# Substitutions in a minibinder against a type II secretion protein E domain

The target was a bacterial type II secretion system protein E domain-containing protein.

Target sequence: MYPEGKSIISQREMGIDTHSWDFALRGVLREDPDVVLVGEMRDPETIAAAITIAETGHLVFSTLHTNSAAQSIDRIIDSFPAAQQSQIKIQLAATLKGIVSQRLLPMISGGRIPAVEILLGTSAVSSIVRDGKTHLIDSVIQTSKDKGMIGIDSSLAALVLSGSISLETGKSYSLHQDDFLRMVG

Starting binder sequence: MLIEAVFEEDPELSELAKEIAIKIAEKVLIEAGKISKDYKIDGLELIGKEENHKVYRIKIKKR

Modelled complex:
């Protein structure tokens, strides 16, 4: 015979309704591979929460309104008071696994197509973030294609070569125009 | 931690970034030993929501 405790279920439903977010988050911390999506990181409290959740071994997705991976890193660090920034650099360096940056570009045929930039959290990137040397990020991306990173100029050049966007569109969006032009050929 | 950097909110951009982020997430989770390399992420199920946070359960499927 199956024993059933409907009262237990009713009590959990009643209490859960007032704390469902907290209960679901605690469940993620105890269950196998859930993803925590933190919405737009617009303030230090949200950024700190995202980092804390990532430090416990959970996979955290977050969004920023920025133009690049390097700008995203600066935005995160610069959101904190100067006295806290050294700690944030350490924590971000330890938890960052990747940044996908996107820009919408007008196509020759009409409509828009995304160009992407992908930064991955390698040991080199981790060291750069920890040391606050974010001006080196663009170079690391460009020299780490073997690791799966994609620079914006490479992405733009591929779109020009495929005929999706014009050369002029590629030039106007390029990060380093000389590098972009060399890639187009 | 995976970050999507978007200049402009757009449903098509969000879907492309999601696809790329899922592939990066697969690699990260396999390297961490949280899922087998024989599996891929097949989707995300929303299981919790608050003003600033959404929690998803990963759906996996054998390659």
């Amino acid at each position: 015979m199956y024993p059933e405790g409907k009262s237990i279920i009713s009590q959990r439903e009643m209490g859960i309704d007032t704390h469902s977010w907290d209960f679901a988050l605690r469940g993620v911390l105890r269950e196998d591979p859930d993803v925590v999506l933190v919405g737009e990181m617009r303030d230090p409290e949200t950024i700190a929460a995202a980092i804390t959740i990532a430090e416990t071994g959970h996979l955290v997705f977050s969004t920023l309104h920025t133009n690049s991976a390097a700008q995203s890193i600066d935005r995160i660090i610069d959101s904190f008071p100067a006295a806290q920034q050294s700690q944030i650099k350490i924590q971000l360096a330890a938890t960052l696994k990747g940044i996908v940056s996107q820009r919408l570009l007008p196509m020759i045929s009409g409509g828009r197509i995304p160009a992407v930039e992908i930064l991955l959290g390698t040991s080199a990137v981790s060291s750069i973030v920890r040391d606050g040397k974010t001006h080196l990020i663009d170079s690391v991306i460009q020299t780490s294609k073997d690791k799966g990173m994609i620079g914006i100029d490479s992405s733009l050049a591929a779109l020009v070569l495929s005929g999706s966007i014009s050369l002029e569109t590629g030039k106007s969006y390029s990060l380093h125009q000389d590098d972009f032009l060399r890639m187009v050929g | 931690m995976l970050i999507e950097a978007v200049f402009e909110e757009d449903p098509e951009l969000s879907e492309l970034a999601k696809e790329i982020a899922i592939k990066i997430a697969e690699k990260v989770l396999i390297e961490a030993g949280k899922i087998s390399k024989d599996y891929k992420i097949d989707g995300l199920e929303l299981i919790g929501k608050e003003e600033n946070h959404k929690v998803y359960r990963i759906k996996i499927k054998k390659r």

All structures and changes in binding described here were predicted computationally, and none was measured at the bench.

Variant 1. With p.Tyr56Arg and p.Arg57Lys in the binder's third strand, predicted binding was reduced. Tyr56 had rested against target Leu37, whereas arginine only grazed it and Val35, and Lys57 lost a faint contact with target Asp34. The binder also shifted. A charged side chain may suit this nonpolar patch poorly, and the starting sequence remained the working design.

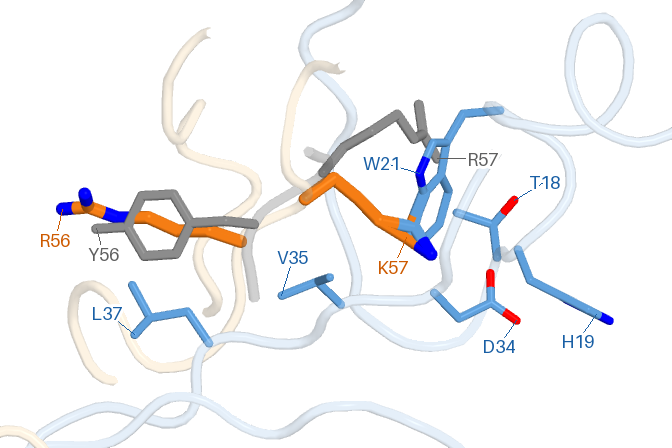
p.Tyr56Arg and p.Arg57Lys near target Asp34, Val35 and Leu37, with the old binder overlaid on the new pose (old side chains gray, new ones orange, target residues blue). These views use one predicted model apiece and draw its polar contacts as dashes; some don't hold up in repeat predictions, and the text doesn't count them.

Variant 2. Combining p.Ile24Tyr in the helix with p.Glu50Leu in the second strand gave a predicted loss. Ile24 had touched target Leu120, and Glu50 had hydrogen-bonded to target Trp21. The variant could not be placed reliably, so crowding by tyrosine and loss of that bond are only possible explanations.

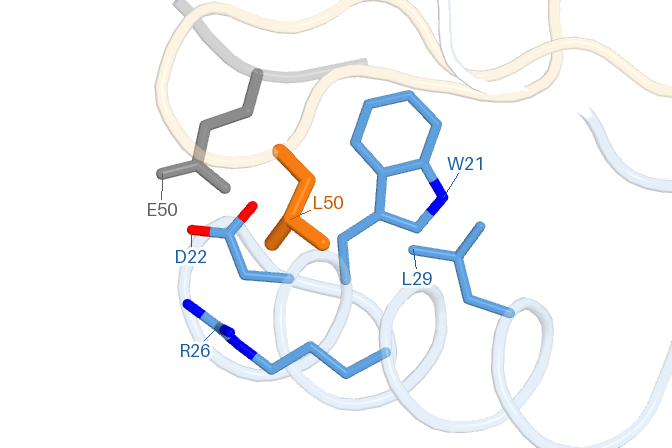
p.Glu50Leu with target Trp21, Asp22, Arg26 and Leu29.

Variant 3. The pair p.Leu16Phe, in the helix, and p.Tyr56Glu ranked worse. Phe16 kept leucine's contact with target Pro114 and added Val116, while Glu56 still lay against target Leu37. However, the binder moved and its Ile20 left target Ile118. Either the larger ring or the charge beside a leucine could have been responsible.

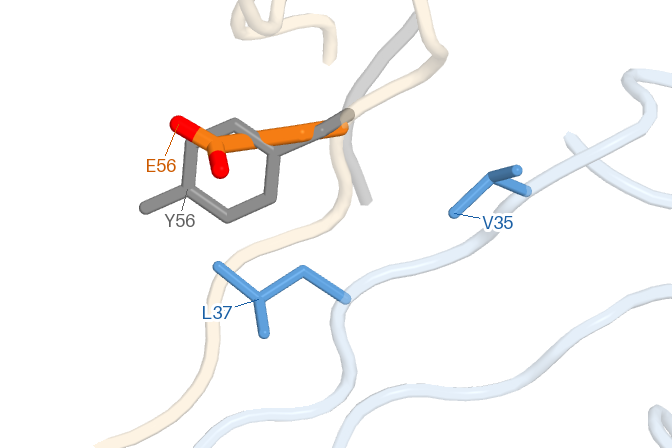
p.Tyr56Glu beside target Val35 and Leu37.

Variant 4. The single loop substitution p.Lys34Leu sharply reduced predicted binding. Lysine had only brushed target Pro33 and Gly57, yet with leucine no dependable arrangement of the complex emerged. Those light contacts do not explain so large an effect.

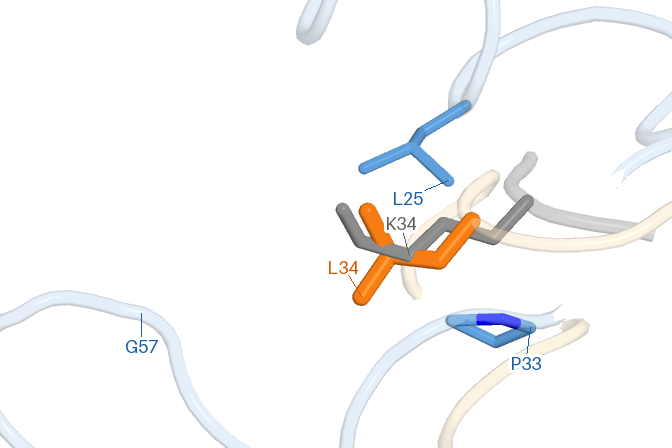
p.Lys34Leu with target Leu25, Pro33 and Gly57.

Variant 5. After p.Phe7His in the first strand, the modelled interface deteriorated. Phenylalanine had skimmed target Thr66 and Gln102, whereas histidine hydrogen-bonded to target Asn67 and leaned on Arg103. Elsewhere, binder Ile20 lost target Val116. Added local contacts thus did not ensure a better interface overall.

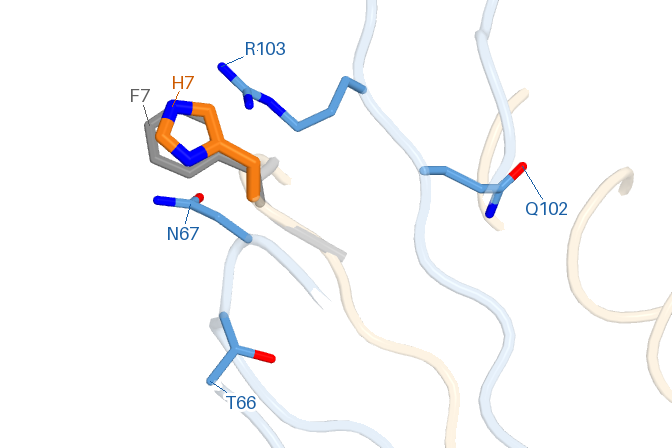
p.Phe7His among target Thr66, Asn67, Gln102 and Arg103.

Variant 6. A binder carrying p.Lys34Leu together with p.Arg57Asn was predicted to bind far more weakly. Both original residues had made only glancing contacts, and the variant had no reliable placement. Since p.Lys34Leu alone had done much the same, it probably sufficed for the loss.

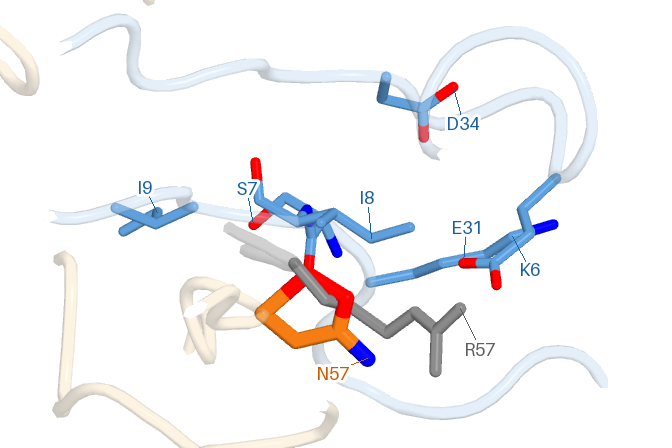
p.Arg57Asn with target Lys6 to Ile9, Glu31 and Asp34.

Variant 7. The neighbouring substitutions p.Tyr56Asn and p.Arg57His reduced predicted binding. Neither new residue held a consistent contact, where the old ones had met target Leu37 and, faintly, Asp34. The binder shifted, and a new salt bridge from its Lys34 to target Asp34 apparently did not compensate.

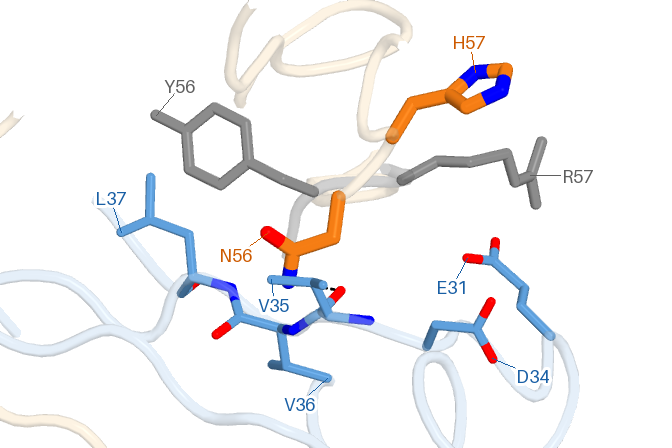
p.Tyr56Asn and p.Arg57His near target Glu31 and Asp34 to Leu37.

Variant 8. With p.Ile3Ser in the first strand and p.Asp10Phe in the following loop, predicted binding was essentially unchanged. Serine lost isoleucine's slight contacts with target Ser62 and Gly98. Asp10 had touched target Leu104 and formed a salt bridge with Arg112; in a shifted pose, Phe10 instead met target Leu37, Gly39 and Thr63. Gains and losses may have cancelled, and neither substitution was kept.

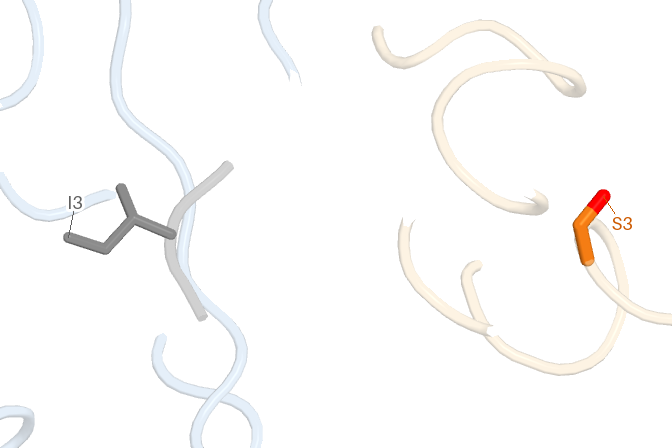
p.Ile3Ser, with the old binder overlaid on the new pose and no target residue near enough to draw.

Variant 9. Pairing the first-strand substitution p.Ala5Ser with p.Arg57Asn produced a predicted loss. Alanine had scarcely reached target Leu64 and Val100, whereas serine hydrogen-bonded to target Thr66, Ser72 and Ser101 as the binder moved. Asn57 made no lasting contact. The new bonds may not have repaid the cost of taking a hydroxyl out of water, although the substitutions cannot be separated.

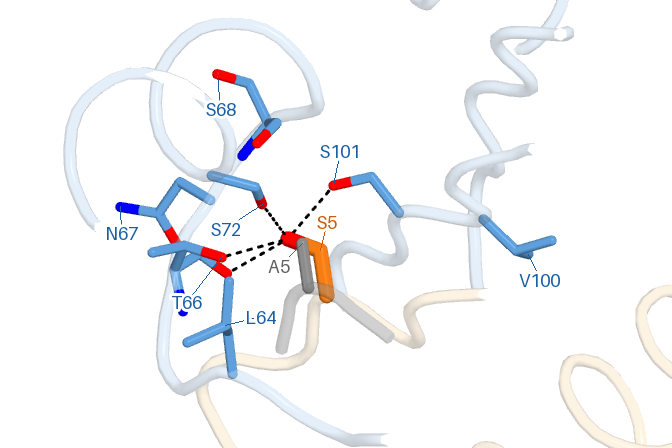
p.Ala5Ser among target Leu64, Thr66, Ser72, Val100 and Ser101.

Variant 10. With p.Leu44Lys in the second strand and p.Tyr56Ile in the third, the design ranked far worse. Leu44 had lightly touched target Phe61, and Tyr56 had lain against target Leu37. No trustworthy pose was obtained, leaving it unclear whether the added charge or the missing ring mattered more.

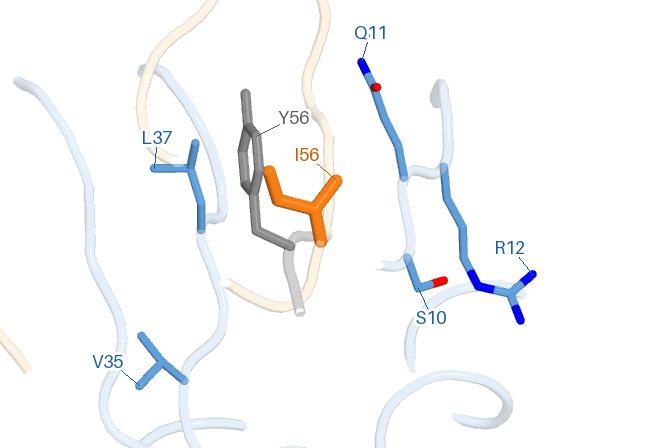
p.Tyr56Ile with target Ser10 to Arg12, Val35 and Leu37.

Variant 11. The substitutions p.Ile24Thr and p.Arg57Glu brought a large predicted loss. Ile24 had sat against target Leu120 and Arg57 near target Asp34, but the new contacts could not be established. Threonine offers less nonpolar surface, and glutamate could repel the aspartate, so either may have contributed.

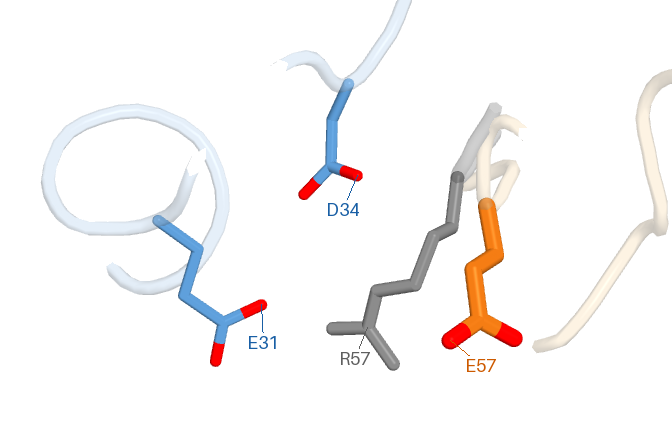
p.Arg57Glu near target Glu31 and Asp34, with the variant overlaid on the earlier design's pose.

Variant 12. With p.Ala5Leu alone, predicted binding improved. In place of alanine's marginal contacts, leucine nestled against target Phe61, and its backbone hydrogen-bonded to those of target Ser62 and Leu64. Binder Leu2 also gained target Met41, and binder Val6 gained target Ser72 and Ile99. A larger aliphatic side chain plausibly helped seat the first strand along the target's strands. This became the working design.

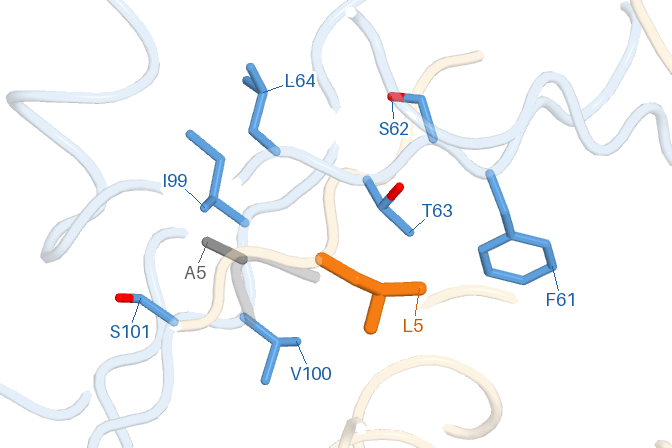
p.Ala5Leu with target Phe61 to Leu64 and Ile99 to Ser101.

Variant 13. Adding p.His53Ile and p.Ile58Leu in the third strand improved the modelled interface. His53 had lain against target Leu37 in the working design, whereas isoleucine met target Trp21. Position 58 exchanged a backbone hydrogen bond with target Pro33 for one with Asp34, and leucine settled against target Asp34 and Val35. A better nonpolar fit is a reasonable inference, though neither substitution can be credited alone. Both were carried forward.

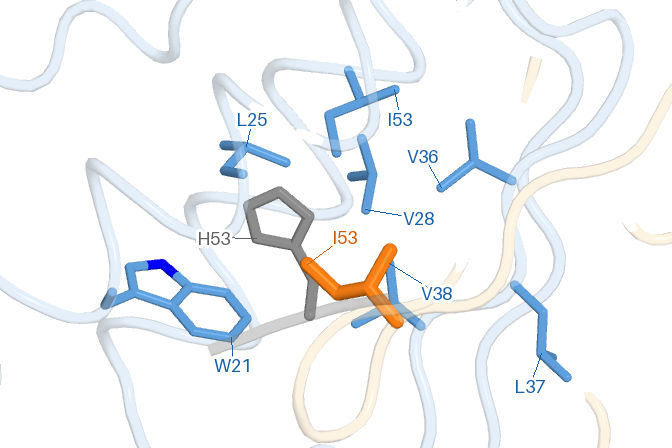
Binder p.His53Ile near target Trp21, Leu25, Val28 and Val36 to Val38.

Variant 14. When p.Leu5Phe was combined with p.Ala17Lys in the helix, predicted binding fell steeply. Phe5 retained leucine's backbone bonds and its contacts with target Phe61 and Thr63, while Lys17 pressed against target Gln102, which alanine had only skimmed. However, binder Val6 lost target Ile99 and its backbone bond to Gln102, and binder Leu2 lost its packing against target Thr95. Extra bulk at either site may have disturbed strand pairing. The working design stayed as it was.

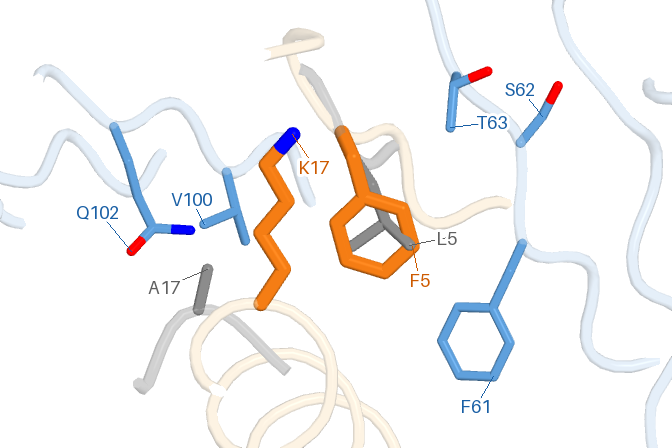
p.Leu5Phe and p.Ala17Lys with target Phe61 to Thr63, Val100 and Gln102.

Variant 15. The first-strand substitution p.Glu4Ile and the loop substitution p.Pro11Asp together gave a predicted gain. Glu4 had hydrogen-bonded to target Ser62 while lying against nonpolar Leu64 and Ile99. Isoleucine kept the backbone bonds to target Gly98 and Val100 and fitted among Met41, Leu96 and Ile99. Asp11 preserved proline's contact with target Leu104 and added a salt bridge to Arg112. Removing a charge from greasy surroundings and placing one beside arginine could each have helped. Both entered the working design.

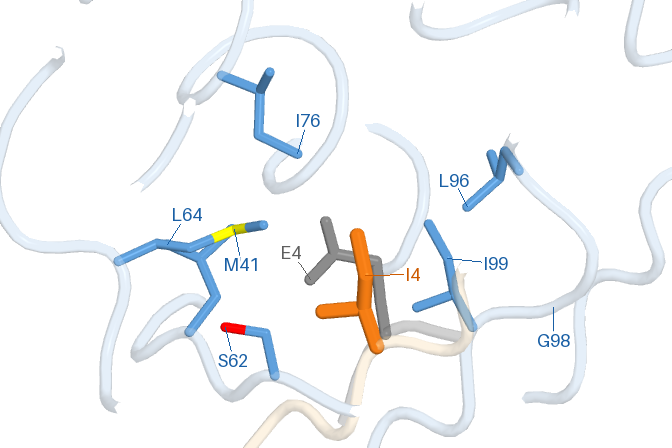
p.Glu4Ile among target Met41, Ser62, Leu64, Leu96 and Ile99.

Variant 16. Shortening a third-strand side chain with p.Ile53Val left predicted binding about the same. Valine kept target Trp21 but no longer reached target Val28, suggesting that the latter contact contributed little. Isoleucine was retained.

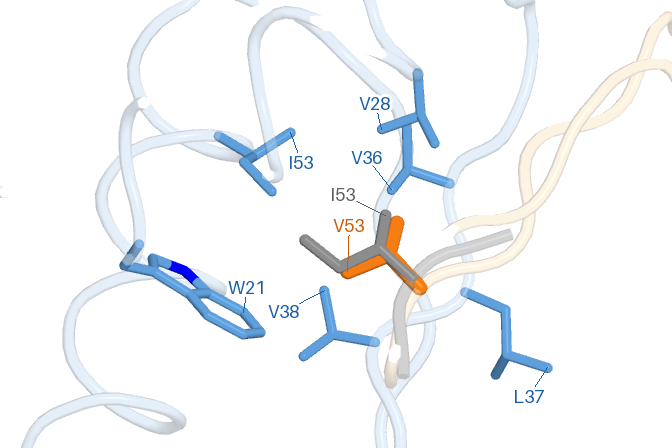
Binder p.Ile53Val near target Trp21, Val28 and Val36 to Val38.

Variant 17. At the start of the first strand, p.Met1Leu made no appreciable difference to the ranking. Leucine preserved the backbone bonds to target Ala54, His58 and Val60 and the contacts with Leu59 and Lys97, while also resting on Gly57 and His58. Backbone pairing may matter more here than the choice between these side chains. Methionine stayed.

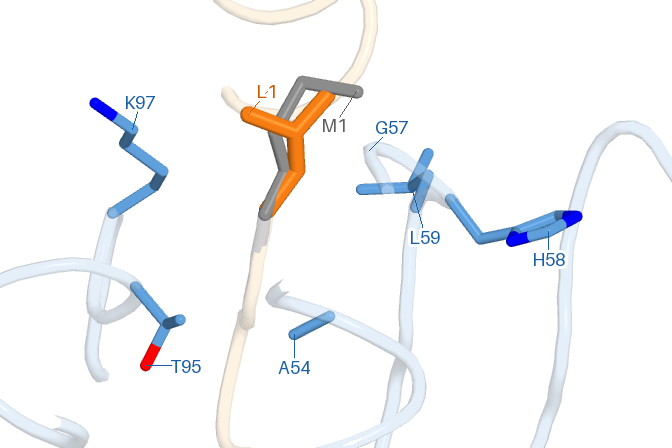
p.Met1Leu with target Ala54, Gly57 to Leu59 and Lys97.

Variant 18. With p.Val6Met in the same strand, predicted binding was effectively unchanged. Methionine kept valine's backbone bonds to target Val100 and Gln102 and its contacts with Leu64, Thr66 and Ser101. It also reached target Asn67 and Ser68, polar loop residues that perhaps offered it little. The substitution was not adopted.

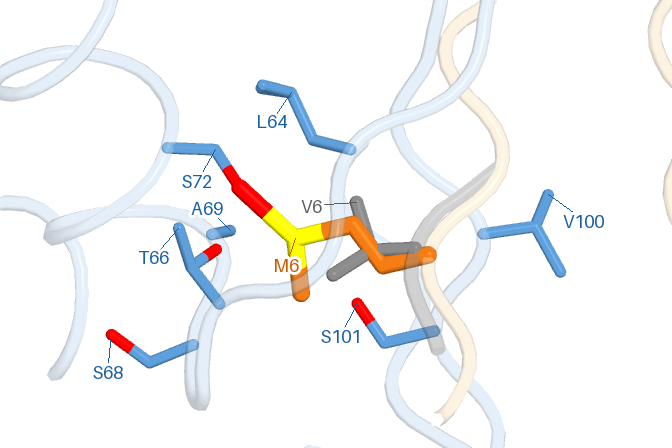
p.Val6Met among target Leu64, Thr66, Ser68, Val100 and Ser101.

The best design overall was variant 15, carrying p.Glu4Ile, p.Ala5Leu, p.Pro11Asp, p.His53Ile and p.Ile58Leu. It ranked far better than the start, and its interface was predicted with confidence.

Final binder sequence: MLIILVFEEDDELSELAKEIAIKIAEKVLIEAGKISKDYKIDGLELIGKEENIKVYRLKIKKR

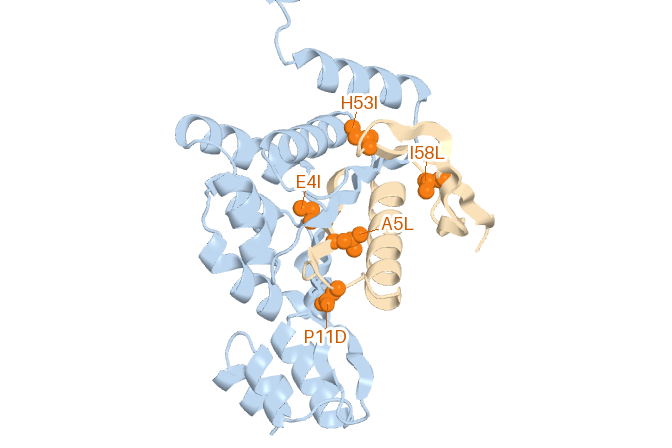
The final complex, with the target pale blue, the binder pale orange and side chains differing from the start as orange spheres.

For this target, the predictions favored a binder whose residues 1 to 7 pair through their backbone with the target stretches around Val60 to Leu64 and Gly98 to Gln102. Medium-sized aliphatic side chains suited this strand, most clearly Leu5 and probably Ile4. Binder Leu16, Ile20 and Ile24 supplied a nonpolar helix face for target Pro114, Val116, Ile118 and Leu120, and loop residue Asp11 offered an acid to target Arg112. The third strand paired along target Asp34 to Leu37, with isoleucine or valine at binder position 53 against target Trp21, and leucine at binder position 58.

The predictions disfavored histidine at binder position 7 and especially leucine at 34. Paired substitutions, which give weaker evidence, also argued against replacing binder Ile24, Tyr56 or Arg57, against serine at position 5, and against combining phenylalanine there with lysine at 17.